The target is an alpha/beta superfamily hydrolase from Natrarchaeobaculum sulfurireducens, possibly a single domain of the full protein. The site is an exposed strand at the start of its chain, together with the neighbouring loops and helices. The binder is a 69-residue minibinder that lays its own strand alongside the target's and rests its third helix next to it. Every structure and change in binding described here comes from computer prediction, with nothing measured at the bench.

Target sequence: MGYFGSSTGAAAALRAATHLQDDVAAVVSRGGRVDLASEVLEDVRAKTLFVVGGADSQVLALNREAAMRLSCEHDVHVVKDAGHRFEGPGELEEVADVATTWFAEAMT

Starting binder: QNFGELSIPIKKELLKDKKAIRKYFAKNIKKVKEFKKEVEKYFDDEDFIKDLDEQVKALKFLIKKFLAQ

A model of the two together, with the target as the first chain:
């Protein structure tokens, strides 16, 4: 199974992934406060994608730092010029594109 | 659990059935909208309310992409 989590929900998704272990194959975070799950990041086994807005500078820095702690297969996808809520044209569509691709690859 | 409406589990068998995808995501969008009403009723947290609105929008785009596969 996979988790799609946003903001503080991304921390909940990462915690669920460590608790459920191999039952969770993938996690995708959208603009996530993944730093709130910092104590479990090295324990995440799920294939993990952080999607962050390029103009969301503080959250982007937190996500890059958190990604350095991940031991699993992972990536950070930056949506160019996007803010925290991805309100610009095409931005949430780009999030959905990379998320669904990630889930398909990790769960099939 | 307090963040369950900002996090959605996606089961592998769901990805193989377009009717199940529509039903599952419609149910989850409804849950987020109902939770938003409770938050608006009892809490003054504008940023959290905006996060719930954006989650609904994100789920709608996820439906589109899963159904296009």
């Amino acid at each position: 199974m996979g988790y799609f989590g946003s903001s503080t929900g991304a921390a909940a998704a990462l915690r669920a992934a460590t608790h459920l272990q191999d039952d969770v194959a993938a996690v995708v975070s959208r603009g996530g406060r993944v730093d709130l799950a910092s104590e479990v990041l090295e324990d995440v086994r799920a294939k993990t994608l952080f999607v962050v807005g390029g103009a969301d500078s503080q959250v982007l820095a937190l996500n890059r730092e958190a990604a350095m702690r991940l031991s699993c297969e992972h990536d950070v996808h930056v949506v160019k010029d996007a803010g925290h809520r991805f309100e610009g044209p095409g931005e949430l569509e780009e999030v959905a594109d990379v998320a669904t691709t990630w889930f398909a690859e990790a769960m099939t | 659990q307090n963040f369950g409406e900002l996090s959605i589990p996606i089961k592998k068998e769901l990805l193989k059935d377009k009717k199940a995808i529509r039903k599952y995501f419609a149910k989850n969008i409804k849950k987020v909208k109902e939770f938003k009403k409770e938050v608006e009723k009892y809490f003054d947290d504008e940023d959290f309310i905006k996060d719930l609105d954006e989650q609904v929008k994100a789920l709608k785009f996820l439906i589109k992409k899963f159904l296009a596969q």

Round 1 tries Q55F in the binder's third helix, where Gln55 hydrogen-bonds to target Ser6. The modelled interaction gets stronger, and this becomes the running best. Phe55 packs against target Phe4 and Ser6, while binder Leu59 also comes to touch Phe4. Covering that aromatic ring is probably worth more than the lost hydrogen bond.

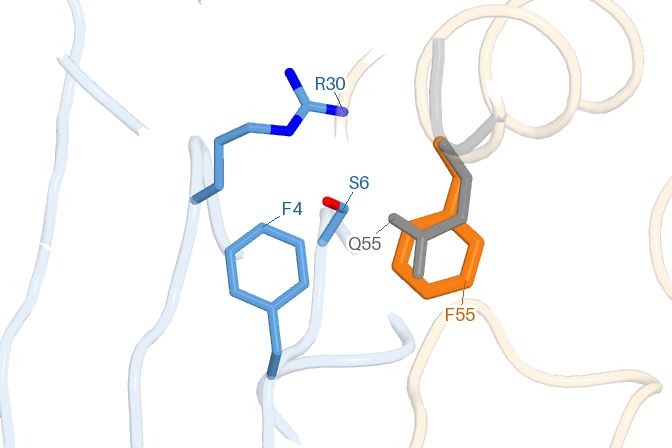
Q55F beside target Phe4, Ser6 and Arg30, with the old side chain gray, the new one orange and target residues blue. In every panel, a dashed line is a polar contact in that particular model; some don't hold up in repeat predictions, and the text doesn't count them.

Round 2 makes D51E, a turn earlier in the helix, where Asp51 forms a salt bridge with target Arg85. The design is predicted to bind better, so Glu51 stays. It lies against target Ser7, and the salt bridge is absent from this model. The contacts alone do not explain the gain, though extra reach may suit an acid here.

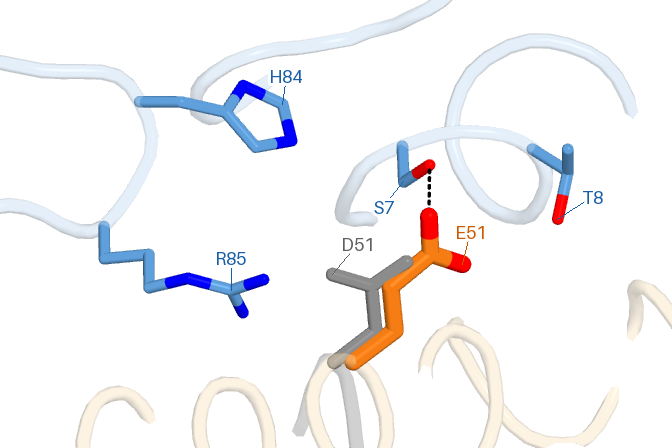
D51E with target Ser7, Thr8, His84 and Arg85.

In round 3 the replacement is S7Y, on the binder's strand, where Ser7 touches target Gly9. Predicted binding is about the same, and serine remains. The tyrosine spreads across target Tyr3, Gly9, Ala12 and Ala13, so covering more surface is apparently not enough in itself.

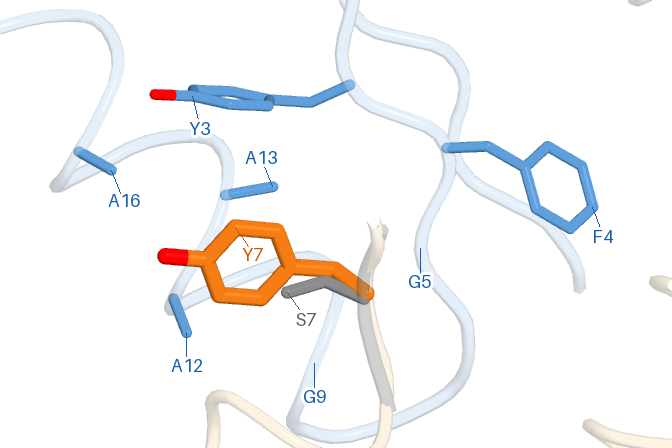
S7Y with target Tyr3, Gly9, Ala12 and Ala13 among the surrounding residues.

Round 4 tests E54T. Binder Glu54, in the third helix, packs against target Arg85 and forms a salt bridge with it. The modelled interaction gets stronger, and the replacement is kept. Thr54 touches target Arg85 and Leu92, and binder Glu51 gains a salt bridge to target Arg30, although binder Phe55 and Leu59 lose some packing. A short, neutral residue may leave Glu51 more room. It may also relieve repulsion, since Glu54 sat near target Glu87 in the starting design.

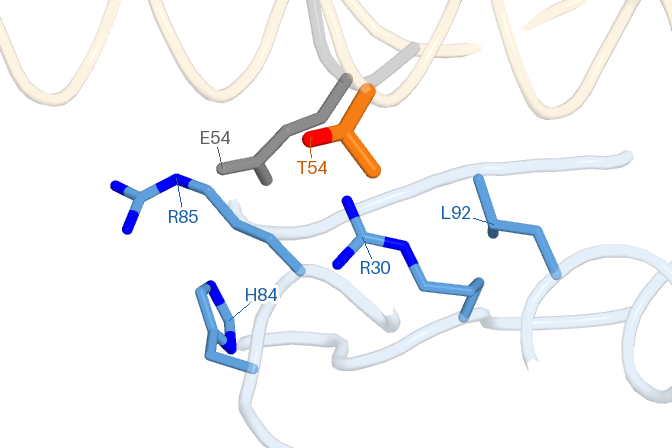
E54T among target Arg30, His84, Arg85 and Leu92.

Round 5 moves to the end of that helix with F66H, where Phe66 rests on target Thr100 and Phe103. This variant is predicted to bind worse and is dropped. His66 finds no steady contact, and binder Lys65 loses its salt bridge to target Glu93. The smaller, more polar ring seems a poor match for this largely nonpolar patch.

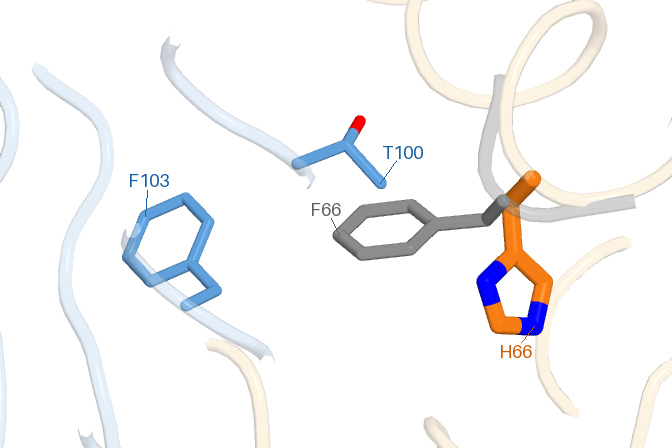
F66H next to target Thr100 and Phe103.

Round 6 introduces L15P in the binder's first helix, where Leu15 packs against target Met107. The modelled interaction gets weaker, so leucine stays. Pro15 has no lasting contact with the target, and binder Phe66 comes away from target Phe103. Proline lacks both leucine's reach and a backbone NH, so it probably distorts the helix as well as giving up the packing.

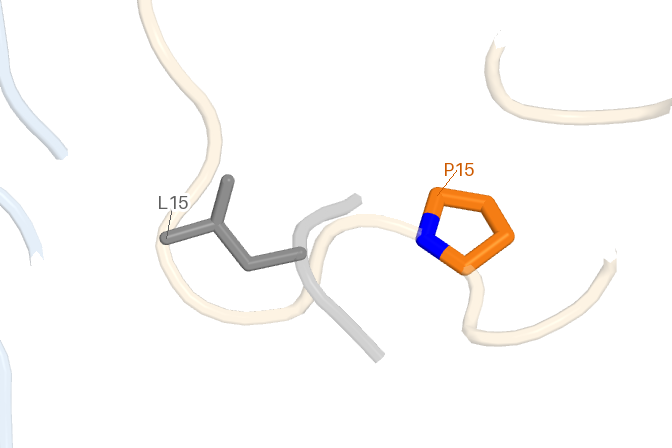
L15P, with the old binder laid onto the new pose and no target residue near enough to draw.

Round 7 tries K11P in the loop between the binder's strand and first helix. Lys11 only grazes target Met1 and Met107. Predicted binding improves, and Pro11 joins the running best. Proline makes the same faint contacts, but neighbouring Ile10 now packs on target Gly2, Tyr3 and Phe4, while binder Ile8 and Lys57 lose some packing. The benefit is likely indirect, with a stiffer backbone seating the end of the strand.

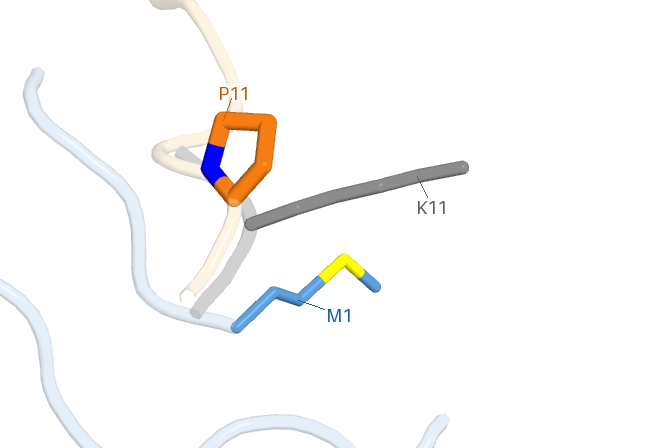
K11P near target Met1.

Round 8 reverses a charge with K50E, where Lys50 of the binder's third helix lies against target Arg85. The modelled interaction is essentially unchanged, and Lys50 is retained. Glu50 also lies against the arginine but forms no salt bridge, suggesting that charge matters little at this position.

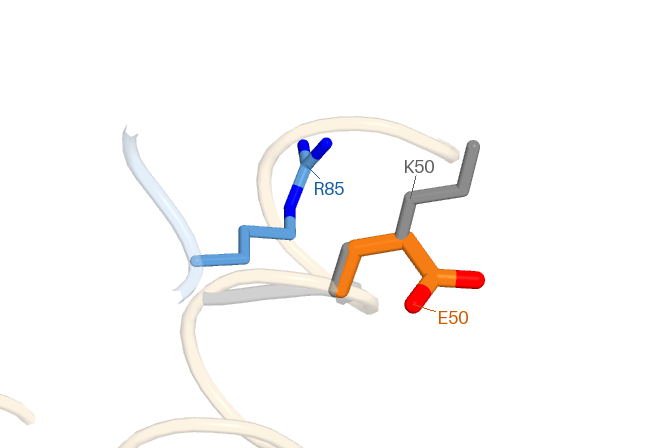
K50E beside target Arg85.

In round 9, N2P alters the binder's opening loop, where Asn2 has no steady contact with the target. Predicted binding holds level, and the running best stands. Pro2 merely brushes target Tyr3, probably too peripheral a contact to matter.

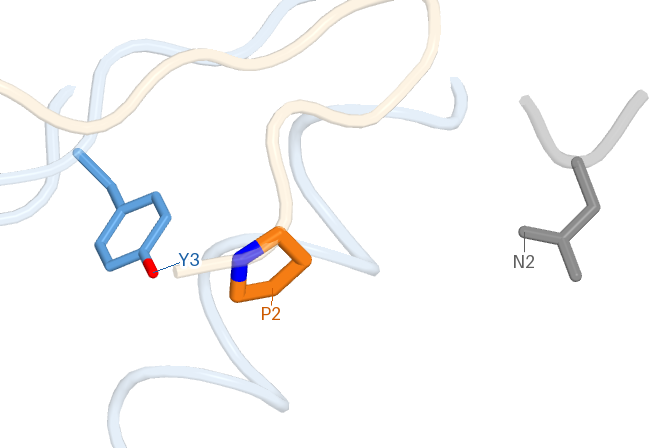
N2P near target Tyr3, with the old binder laid onto the new pose.

Round 10 makes F55L, with binder Phe55 resting on target Phe4 and Ser6 in the running best. The variant is predicted to bind about as well and is not adopted. Leu55 still covers Phe4, and binder Leu6 now packs against Ser6. Taken with round 1, this suggests that the position needs nonpolar bulk, aromatic or not.

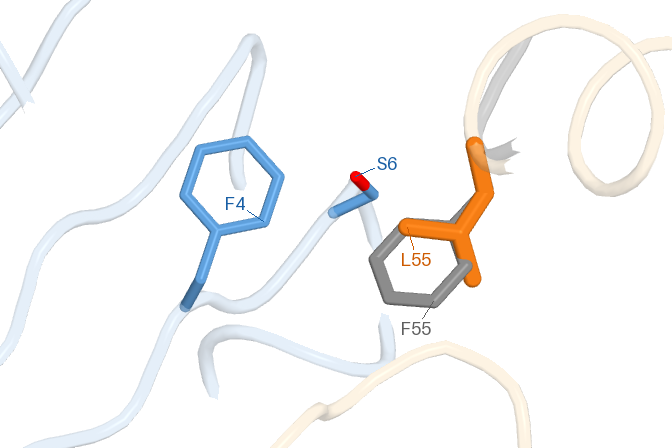
F55L against target Phe4 and Ser6.

Round 11 tests A58N in the middle of the binder's third helix, where Ala58 touches target Phe4 and Leu92. There is no clear change in the modelled interaction, so alanine remains. Asn58 keeps that packing and hydrogen-bonds to target Arg30, but binder Glu51 loses its salt bridge to the same arginine, along with its contact with target Ser7. One polar interaction seems to be traded for another.

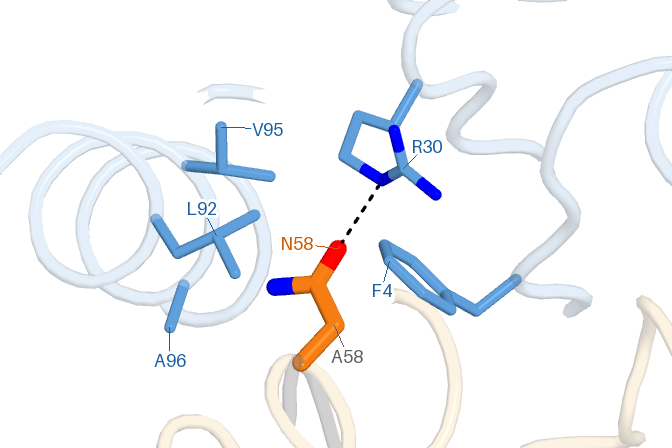
A58N with target Phe4, Arg30, Leu92, Val95 and Ala96.

Round 12 brings F3N to the binder's opening loop, where Phe3 lightly brushes target Thr8 and Gly9. Predicted binding stays much the same, and the replacement is set aside. Asn3 is just as loosely placed, near target Thr8 and Ala12, so the ring appears to contribute little.

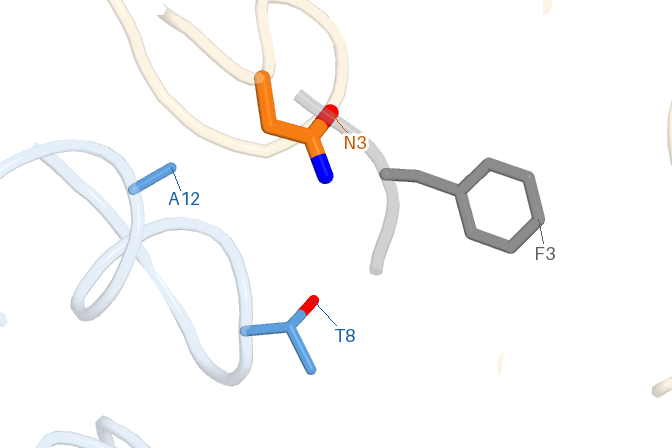
F3N near target Thr8 and Ala12, with the old binder laid onto the new pose.

Round 13 tries E51Q. By now binder Glu51 forms salt bridges with target Arg30 and Arg85, hydrogen-bonds to His84 and packs on Ser7. The modelled interaction gets weaker, and glutamate stays. Gln51 hydrogen-bonds to Arg30 and His84, but the salt bridges are gone and some packing elsewhere is lost. Since glutamine is nearly the same size and aspartate also did less well, the position seems to need both length and negative charge.

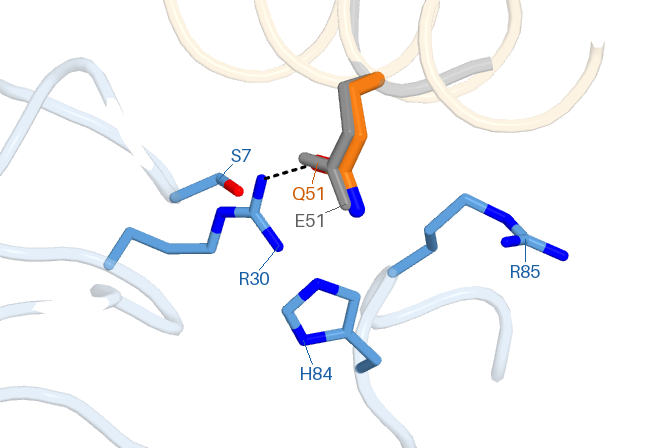
E51Q among target Ser7, Arg30, His84 and Arg85.

In round 14 the replacement is P11V, where binder Pro11 makes only glancing contact with target Met1 and Met107. This variant is predicted to bind far worse and is discarded. The model cannot place it on the target with confidence, so there are no reliable contacts to explain the drop. Lysine was tolerated here, so losing proline is unlikely to be the whole cause, and branched valine may suit this turn especially badly.

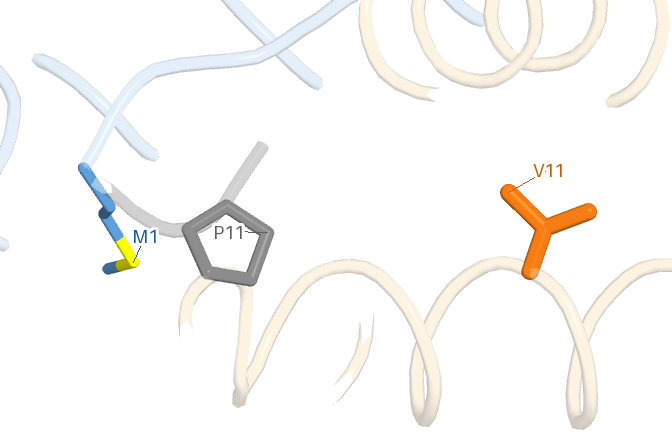
P11V near target Met1, with the variant laid onto the earlier design's pose.

Round 15 makes I63K at a position in the binder's third helix that has no steady target contact. The modelled interaction barely moves, and Ile63 is kept. Lysine does not engage the target either, and binder Gln69 slips off target Thr100 at no evident cost.

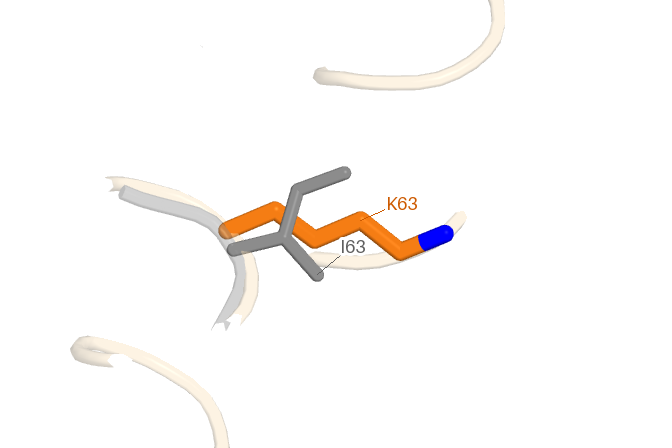
I63K, with no target residue close enough to draw.

Round 16 tests L15F, where binder Leu15 now packs on target Ala104 and Met107. Predicted binding is comparable, leaving the running best as it is. Phe15 extends to target Phe103 and Thr108 as well, but binder Phe66 loses its contact with Phe103. The larger ring may just take over surface that was already covered.

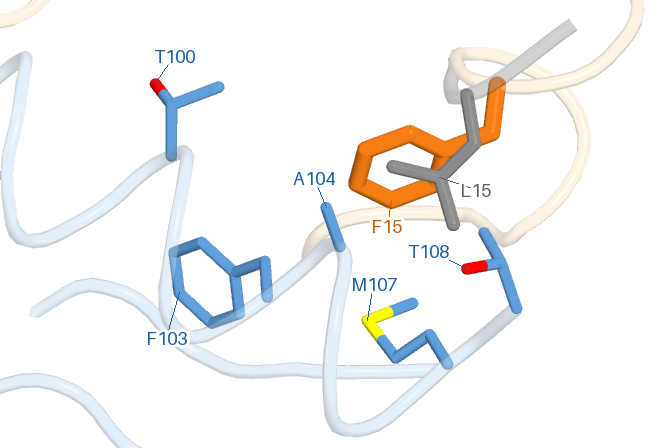
L15F with target Thr100, Phe103, Ala104, Met107 and Thr108.

Round 17 tries T54S, with binder Thr54 lying against target Arg85 and Leu92. The modelled interaction is about as strong, and threonine remains. Ser54 gives up Leu92 but hydrogen-bonds to target Arg30 and the backbone of Arg85, while binder Glu51 loses its salt bridge to Arg30. These changes plausibly cancel, and either small hydroxyl residue seems to fit.

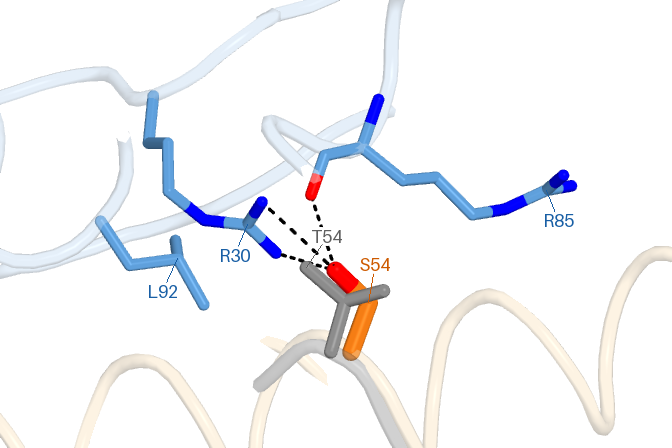
T54S with target Arg30, Arg85 and Leu92.

The best design overall is the one from round 7, carrying K11P/D51E/E54T/Q55F. It is predicted to bind far better than the starting binder, and its modelled interface is confident.

Final binder: QNFGELSIPIPKELLKDKKAIRKYFAKNIKKVKEFKKEVEKYFDDEDFIKELDTFVKALKFLIKKFLAQ

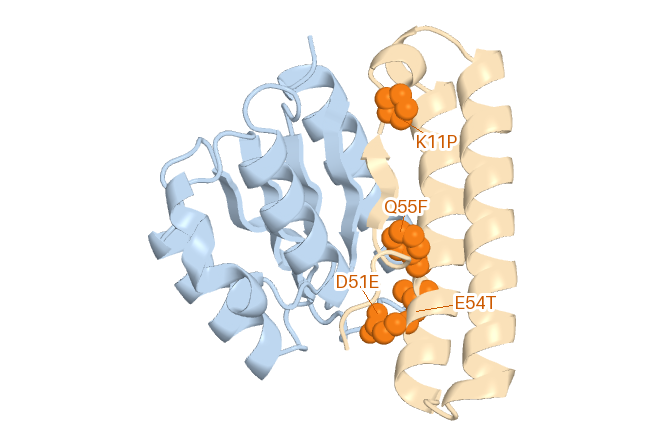
The whole final complex, with the target pale blue, the binder pale orange and the side chains that differ from the start as orange spheres.

For this target, the predictions favor a paired strand backed by a helix with a nonpolar face. Binder Leu6, Ile8 and Ile10 make backbone hydrogen bonds to target Ser6, Phe4 and Gly2, and proline is the best residue tried at position 11, just after the strand. Target Phe4 is best covered by phenylalanine or leucine at binder position 55, with Ala58 and Leu62 alongside. The nonpolar stretch from target Phe103 to Met107 suits phenylalanine at binder position 66 and leucine or phenylalanine at 15.

Among the polar contacts, the predictions favor glutamate at binder position 51, reaching target Arg30, His84 and Arg85, with a small neutral residue at 54. Binder Lys64 and Lys65 pair with the acidic patch of target Glu93 and Asp97, though neither lysine was varied. The replacements tried at binder positions 2, 3, 7, 50, 58 and 63 make little difference. The models argue against shortening or neutralizing the acid at 51, glutamate at 54, polar residues at 55 or 66, proline at 15 and, above all, valine at 11.